Target, a DUF7716 domain-containing protein from Burkholderia (possibly one domain of it): MRGPEDFKNRTFQLAEFIAVVRAKAERRAGYDPAWLYDVYGKDGDAELCPQQTIFIGDTVQVDDEDREIYPERVTELGYVFQYACEHFQDVVDLAYRQKPDASIEEVVRCLNHFDRYDDFLDLGPNGMKSQA

Starting binder, a helical minibinder of 79 residues: MSPEIVEMIRRVRIMLRRVEEKLEGRDRERAARVFMKLIRYFRRLQYLVRRADEEDQEVILFELKRLEFRAQRLLERLQ

In silico complex, binder last:
């Protein structure tokens, strides 16, 4: 049985973590604050790439003036917020629902598309990349 | 107060601040995109508040109204 310590407070390659999310290994049915996380990376404005290192950590907190408080490890790495778990999970789930054999590159394209356009990229059964 | 409500309030506050920061940086397009994502959290929060116990609703509605006012001011700046 997995607990939050199996995935939180560690780094992953983005491709590795997408596989964890696809398997739903990092979440539980219902709401449990211990299983919430945020995705952190070196540059929150840059496009994600599959080989990129990310850090999975506790959710961003706020102080009385609404300034973001990052987990200490994130600050030490020089990382910044990149994705909330809810959005990351929704995008990955929808990508594989559309195309069960989607490539990692296709899923990362969906993550970047959603981040830029607040919209889900249609992978479509007729797409050339749907053969991956 | 429900932990999910506490978390959604935190998410809304974070997103409001990020919209403000993008507007201060004169990046209206990114501000608008962040605002659209904020709306998803707001809708979830409003749903949770309507279902909350009566004793919790009074405190939560006060905070929700403050957040809604702040969001409305930002929406006006985005138009």
């Amino acid at each position: 049985m997995r607990g939050p310590e199996d995935f939180k407070n560690r780094t992953f390659q983005l491709a590795e973590f997408i596989a964890v999310v696809r398997a739903k290994a990092e979440r539980r049915a219902g709401y449990d604050p211990a299983w919430l996380y945020d995705v952190y990376g070196k540059d929150g404005d840059a496009e994600l790439c599959p080989q990129q290192t990310i850090f999975i950590g506790d959710t961003v907190q706020v102080d009385d003036e609404d300034r973001e408080i990052y987990p200490e490890r994130v600050t030490e790495l020089g990382y910044v917020f990149q994705y909330a778990c809810e959005h990351f999970q929704d995008v990955v789930d929808l990508a594989y629902r559309q195309k069960p054999d989607a490539s990692i590159e296709e899923v990362v394209r969906c993550l970047n598309h959603f981040d830029r356009y607040d919209d889900f990229l249609d992978l479509g059964p007729n797409g050339m990349k749907s053969q991956a | 107060m429900s932990p999910e409500i506490v978390e959604m309030i935190r998410r809304v506050r974070i997103m409001l601040r990020r919209v403000e920061e993008k507007l201060e940086g004169r990046d209206r397009e990114r501000a608008a995109r962040v605002f659209m994502k904020l709306i998803r959290y707001f809708r979830r929060l409003q749903y949770l508040v309507r279902r909350a116990d009566e004793e919790d609703q009074e405190v939560i509605l006060f905070e929700l109204k403050r957040l809604e006012f702040r969001a409305q001011r930002l929406l006006e700046r985005l138009q």

The site on the target is rich in acidic and aromatic residues. It includes Y31, P33 and L36 to D38, G44 to A46, much of T59 to Y70, F81, A84 to H87, and F114 to D118. All structures and verdicts here come from computation, with no affinity ever measured.

Each mutant is built on and compared with the incumbent, the best design so far. At first that is the starting binder, which cannot be placed reliably on the target. Swaps always refer to the binder.

## Mutant 1

Problem: R33, in the binder's second helix, has no dependable contacts yet. What does R33L do?

Solution: The swap is computed to be unfavorable. The binder's position stays uncertain, so contacts offer no explanation.

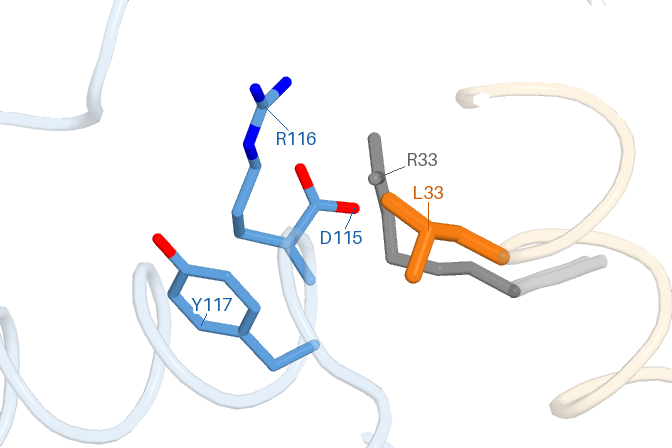
R33L near target D115, R116 and Y117, with the old side chain gray, the new one orange and target residues blue. Each close-up shows one of several predicted models, with close polar atoms joined by dashes; only those that persist from model to model count as bonds in the text.

## Mutant 2

Problem: P3 and I14 lie in the first helix, with no known partners. How does P3E+I14A fare?

Solution: The prediction is essentially unchanged, and the incumbent stays. E3 only grazes target Y31 and P33, while A14 brushes target V60, V62 and E68.

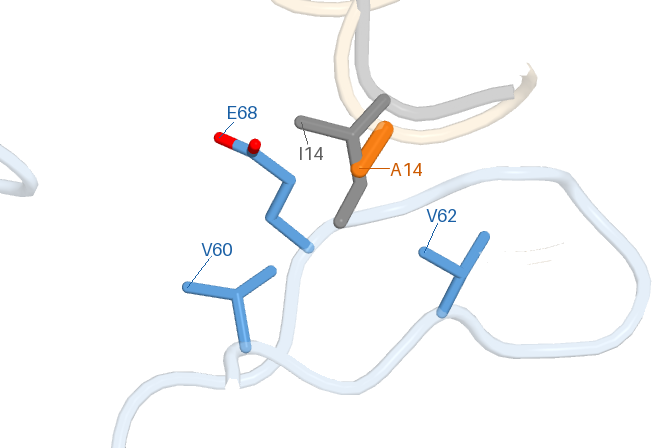
I14A with target V60, V62 and E68.

## Mutant 3

Problem: R10S trades a long cation in the first helix, its partners unknown, for a small polar residue. What follows?

Solution: The mutant is predicted to bind worse. Losing positive charge may hurt against an acidic site, but there is no trustworthy pose to check.

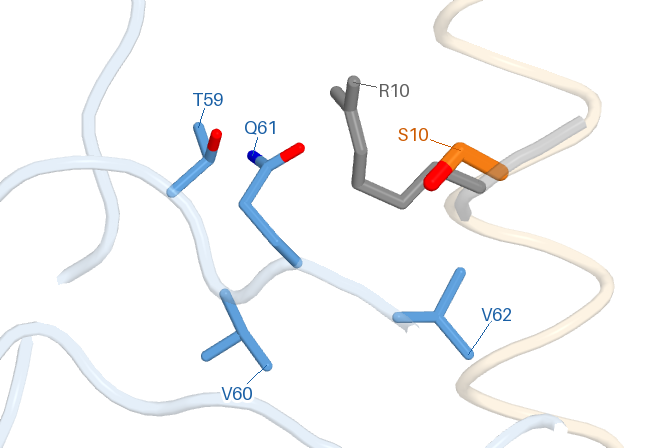
R10S beside target T59 to V62.

## Mutant 4

Problem: R18 sits later in the first helix, also without established contacts. Does R18H help?

Solution: Histidine is computed to be unfavorable. The binder still fails to settle, leaving the cause open.

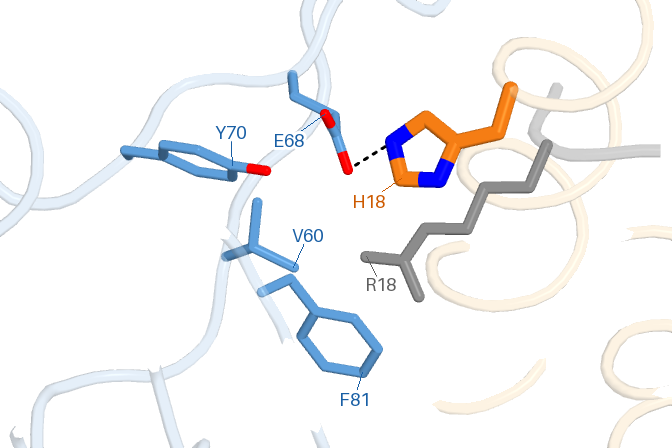
R18H with target V60, E68, Y70 and F81.

## Mutant 5

Problem: What if the same arginine gives way to a nonpolar ring, as in R18F?

Solution: The modelled interface deteriorates, again with no reliable placement. Neither ring suits this background, for reasons the structures do not reveal.

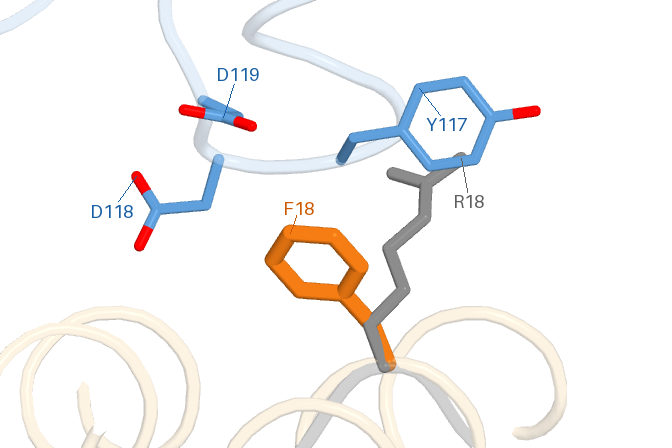
R18F with target Y117, D118 and D119, the old binder laid onto the new pose.

## Mutant 6

Problem: R33Y puts an aromatic ring on the second helix, where R33 still has no assigned partner. What happens?

Solution: The computed result hardly moves, and the pose remains unresolved. The starting binder is still the incumbent.

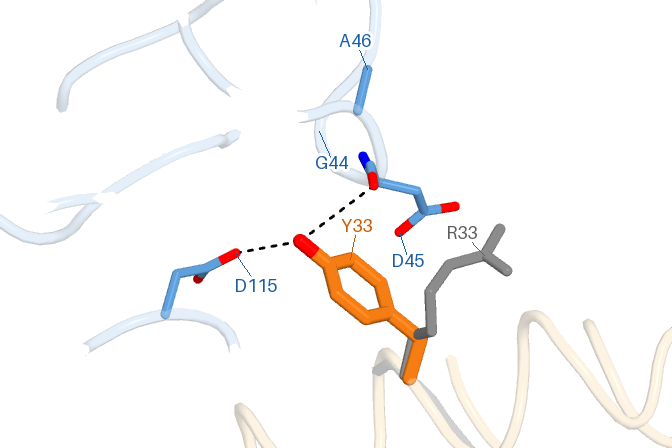
R33Y with target G44 to A46 and D115, the old binder overlaid on the new pose.

## Mutant 7

Problem: P3L+E7H replaces a proline and an acid early in the first helix, neither with dependable contacts. How does the model respond?

Solution: The modelled interface improves greatly, making this the incumbent. L3 rests against target Y31 and hydrogen-bonds to it through the backbone. H7 lies against target Y31 and L36 and hydrogen-bonds to E86. Leucine offers nonpolar surface, and histidine can donate a hydrogen bond where glutamate would probably repel E86. The swaps arrive together, so neither can claim the gain alone.

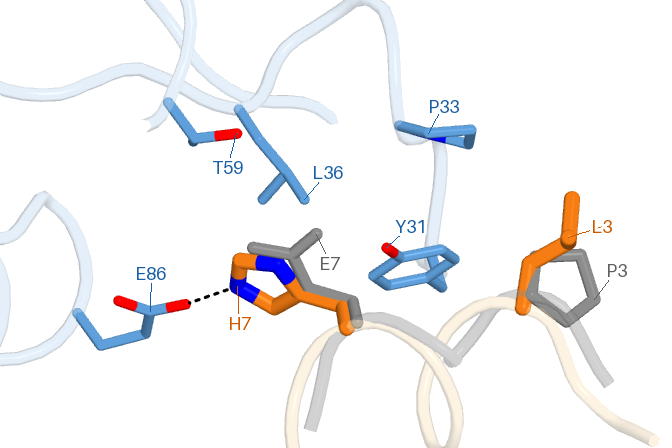
P3L+E7H with target Y31, P33, L36, T59 and E86.

## Mutant 8

Problem: Binder H7 touches target Y31, L36 and E86. Binder R13 forms a salt bridge with target D66 and a hydrogen bond to the D63 backbone. What comes of H7G+R13Y?

Solution: This mutant is predicted to bind far worse, and the defined pose is lost. Glycine removes the ring and tends to weaken helices, while tyrosine cannot form the salt bridge. Either or both could be responsible.

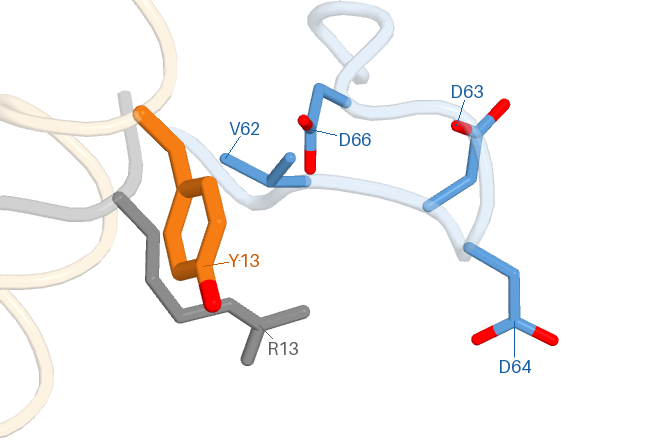
R13Y with target V62, D63, D64 and D66.

## Mutant 9

Problem: Binder R33 sits near the like-charged target R116. Binder R40 touches target F114 and holds D118 by a salt bridge and a backbone hydrogen bond. Is R33I+R40A a good trade?

Solution: It is computed to be strongly unfavorable. I33 finds no lasting partner, A40 only skims target H87, F114 and D118, and binder M36 loses contact with D118. The lost hold on D118 plausibly outweighs any relief from repulsion, though the swaps are not separated.

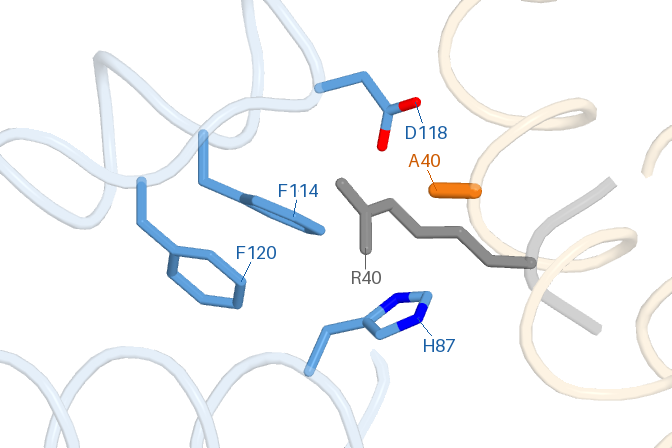
R40A with target H87, F114, D118 and F120.

## Mutant 10

Problem: Binder E4 leans on target Y31, while R10 hydrogen-bonds to target Q61 and lies along Q61 and V62. What does E4K+R10S do?

Solution: The modelled interface deteriorates sharply. K4 still touches Y31, but S10 scarcely reaches V62 and loses Q61. Binder K37 also gives up target F114 and gains a salt bridge to D115. R10S was unfavorable alone in the starting binder, making serine's short reach a suspect without clearing E4K.

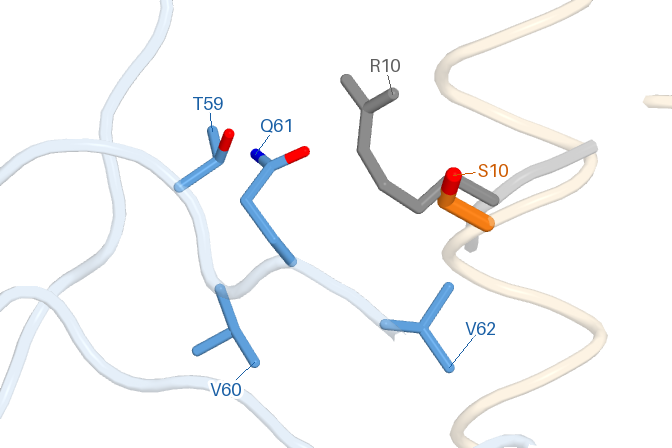
R10S with target T59, V60, Q61 and V62.

## Mutant 11

Problem: Y41, in the second helix, rests against target H87. Does removing its hydroxyl with Y41F matter?

Solution: The swap is computed to be favorable and joins the incumbent. F41 contacts target E86 as well as H87, although binder K37 loses some contact with D118. The hydroxyl had no hydrogen bond to the target, so a plain ring may fit more snugly and avoid burying an unpaired polar group.

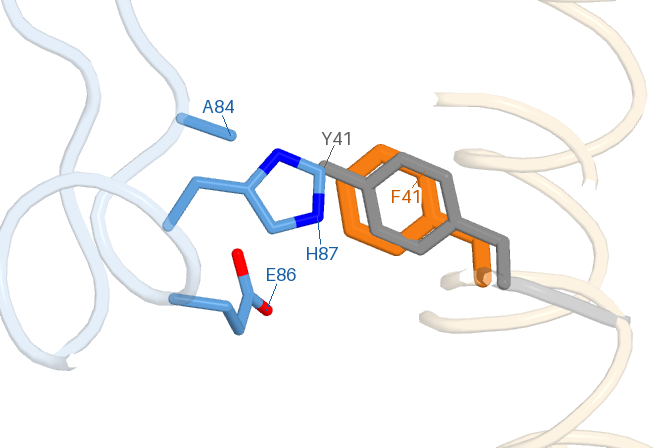
Y41F with target A84, E86 and H87.

## Mutant 12

Problem: Binder K37 touches target H87, F114 and D115, hydrogen-bonds to the backbone of the latter two, and forms a salt bridge with D118. How does K37Y fare?

Solution: Predicted binding is much worse. Y37 keeps the packing and hydrogen-bonds to D115, but the salt bridge and the F114 backbone bond disappear. Binder R40 loses its bond to the D118 backbone, while binder M15 gains target F81. This spot seems to need a compact positive tip that a ring cannot supply.

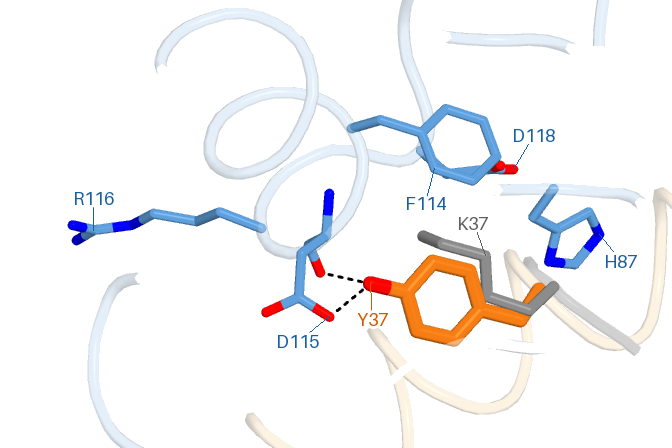
K37Y with target H87, F114, D115, R116 and D118.

## Mutant 13

Problem: R70, in the third helix, forms a salt bridge with target D66. What is the effect of R70Y?

Solution: The modelled interface deteriorates. Y70 has no persistent partner, and binder R10 and R40 lose packing against target V62 and D118, respectively. The missing charge pair is the simplest explanation.

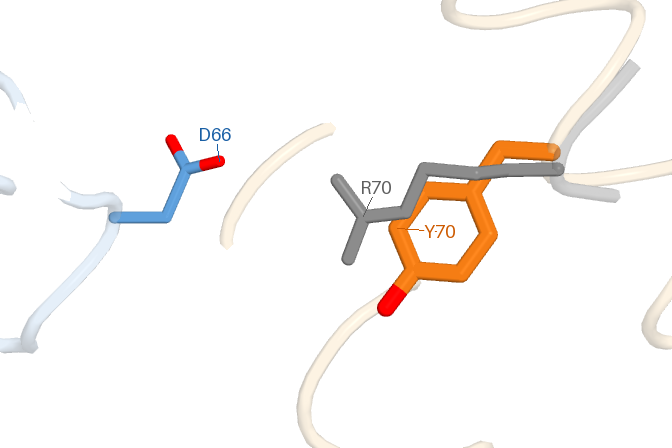
R70Y with target D66.

## Mutant 14

Problem: Q46, in the second helix, makes no regular contact with the target. What does adding a charge through Q46R achieve?

Solution: The mutant is predicted to bind worse. R46 does not engage the target either, so contacts do not explain the decline.

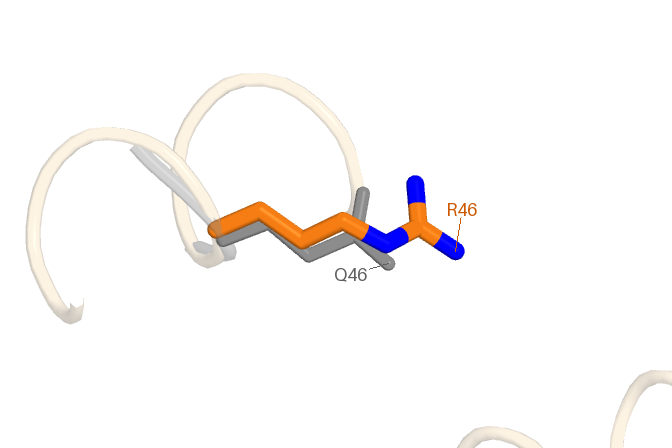
Q46R, with no target residue close enough to draw.

## Mutant 15

Problem: Binder R18 now touches target E68 and F81, forming a salt bridge with E68. What happens with R18M?

Solution: The modelled interface improves, and M18 is carried forward. It keeps F81 and gives up E68. Elsewhere, binder L3 gains target P33, M15 gains F81, and R13 takes over V62 from R10. A flexible nonpolar chain may suit F81 and let the helix settle. Histidine and phenylalanine are more rigid, though they were tried only before a pose emerged.

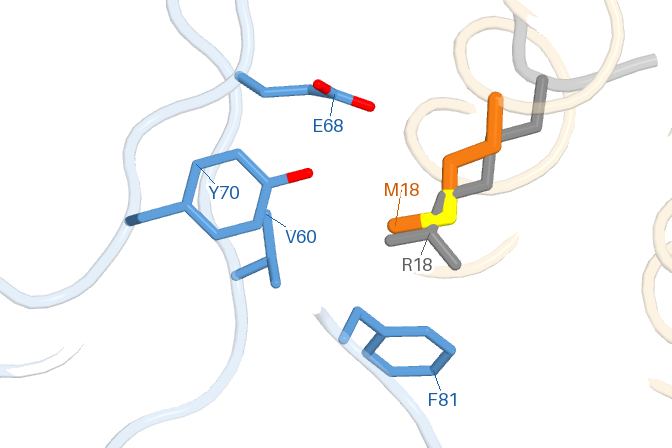
R18M with target V60, E68, Y70 and F81.

## Mutant 16

Problem: Binder M18 contacts target F81. R30, in the second helix, forms salt bridges with target D45 and D115 and hydrogen-bonds to the D45 backbone. How does M18R+R30F compare?

Solution: The pair is computed to be unfavorable. R18 regains its salt bridge to E68, but F30 merely brushes D45. Binder L3, M15 and R17 lose target P33, F81 and E68, respectively. Undoing a favorable swap and removing charge pairs could both contribute.

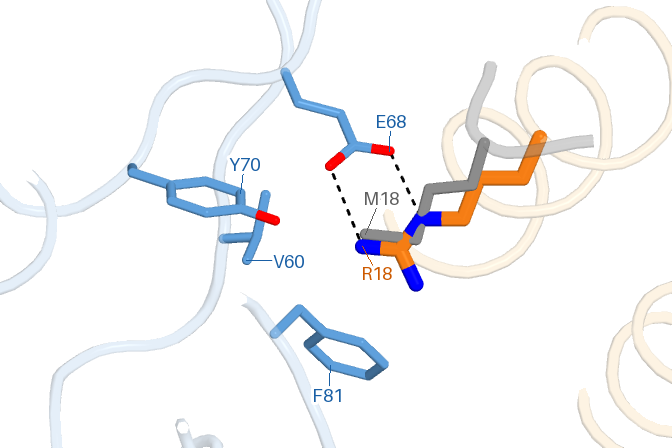
M18R with target V60, E68, Y70 and F81.

## Mutant 17

Problem: Binder L3 nestles against target Y31 and P33. Binder R33 lies against target R116 and now forms a salt bridge with D115. What about L3F+R33M?

Solution: The mutant is predicted to bind far worse and can no longer be placed reliably. Phenylalanine may be too bulky, and methionine cannot pair with D115, but the two effects cannot be told apart.

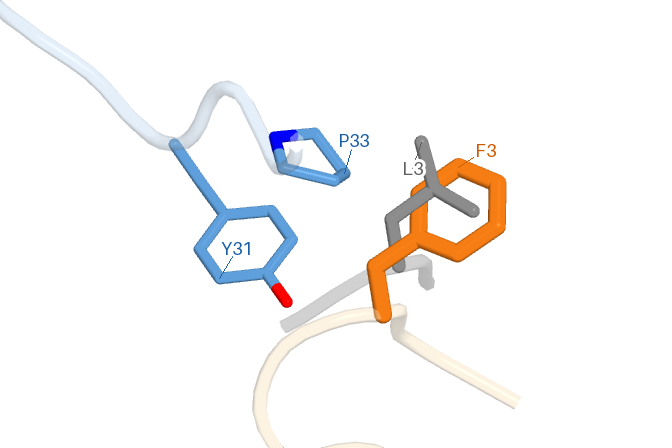
L3F with target Y31 and P33.

## Mutant 18

Problem: M36, in the second helix, lies against target D118. Does M36L make a difference?

Solution: The modelled interface is about the same, and the incumbent keeps methionine. L36 makes the same contact, suggesting that either nonpolar chain serves.

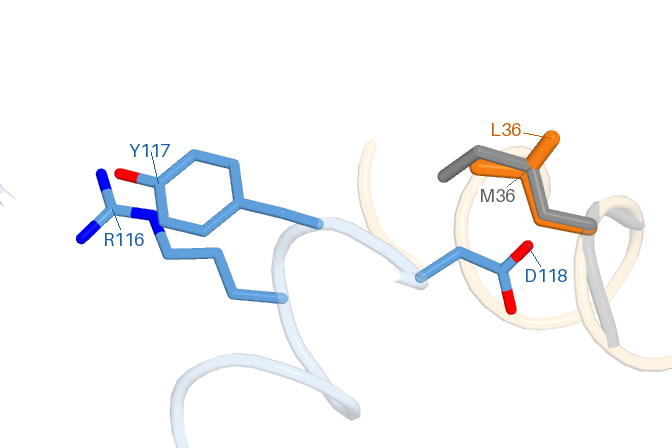
M36L with target R116, Y117 and D118.

## Mutant 19

Problem: D56, in the third helix, has no consistent target partner. What does lengthening it with D56E do?

Solution: The swap is computed to be neutral and is not kept. E56 preserves the charge and likewise stays clear of the target.

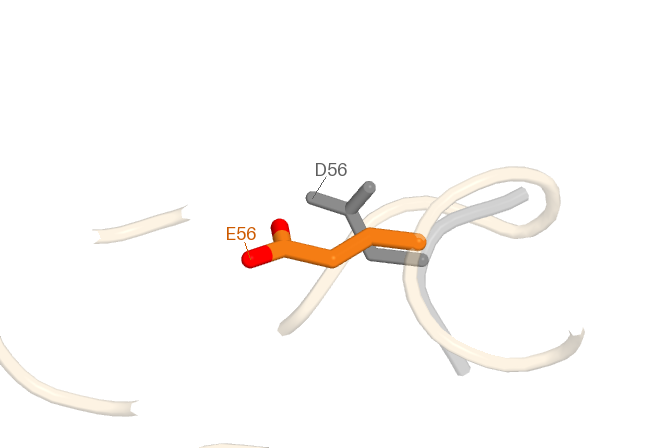
D56E, with no target residue near enough to show.

## What the target wants

The best design carries P3L+E7H+Y41F+R18M. It has a confidently modelled interface and is predicted to bind far better than the start.

Final binder: MSLEIVHMIRRVRIMLRMVEEKLEGRDRERAARVFMKLIRFFRRLQYLVRRADEEDQEVILFELKRLEFRAQRLLERLQ

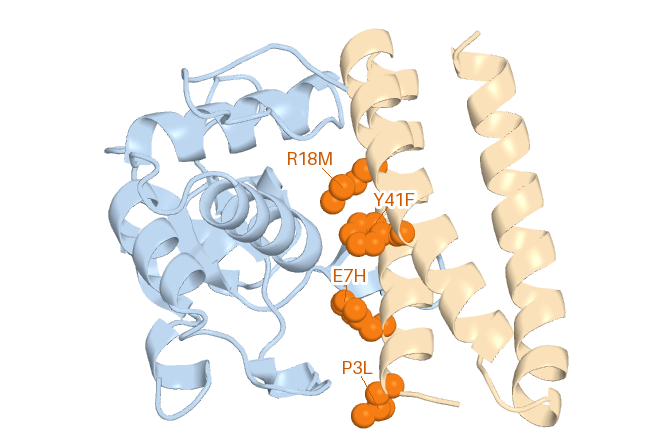
The final complex, with the target pale blue, the binder pale orange and side chains that differ from the start as orange spheres.

Along the binder's first helix, the predictions favor leucine at 3 and histidine at 7, supported as a pair, against target Y31, P33, L36 and E86. They favor flexible, nonpolar methionine at 18 against target F81. In between, binder R10 reaches target Q61, R13 pairs with D66, and I14 covers V60 to V62. Binder R11 pairs with target D38 and E86, though it was never varied.

On the second helix, the predictions favor positive side chains facing target D45, D115 and D118. The case is clearest for K37, while support for R30, R33 and R40 comes mainly from double swaps. Position 41 does better with phenylalanine than tyrosine against target A84, E86 and H87, and position 36 accepts methionine or leucine. From the third helix, R70 adds a useful charge opposite target D66.

The predictions argue against shortening these basic side chains or replacing them with rings, and against adding charge without a partner, as at 46. Salt bridges are not all worth keeping, however: beside target F81, the computed preference is for nonpolar contact.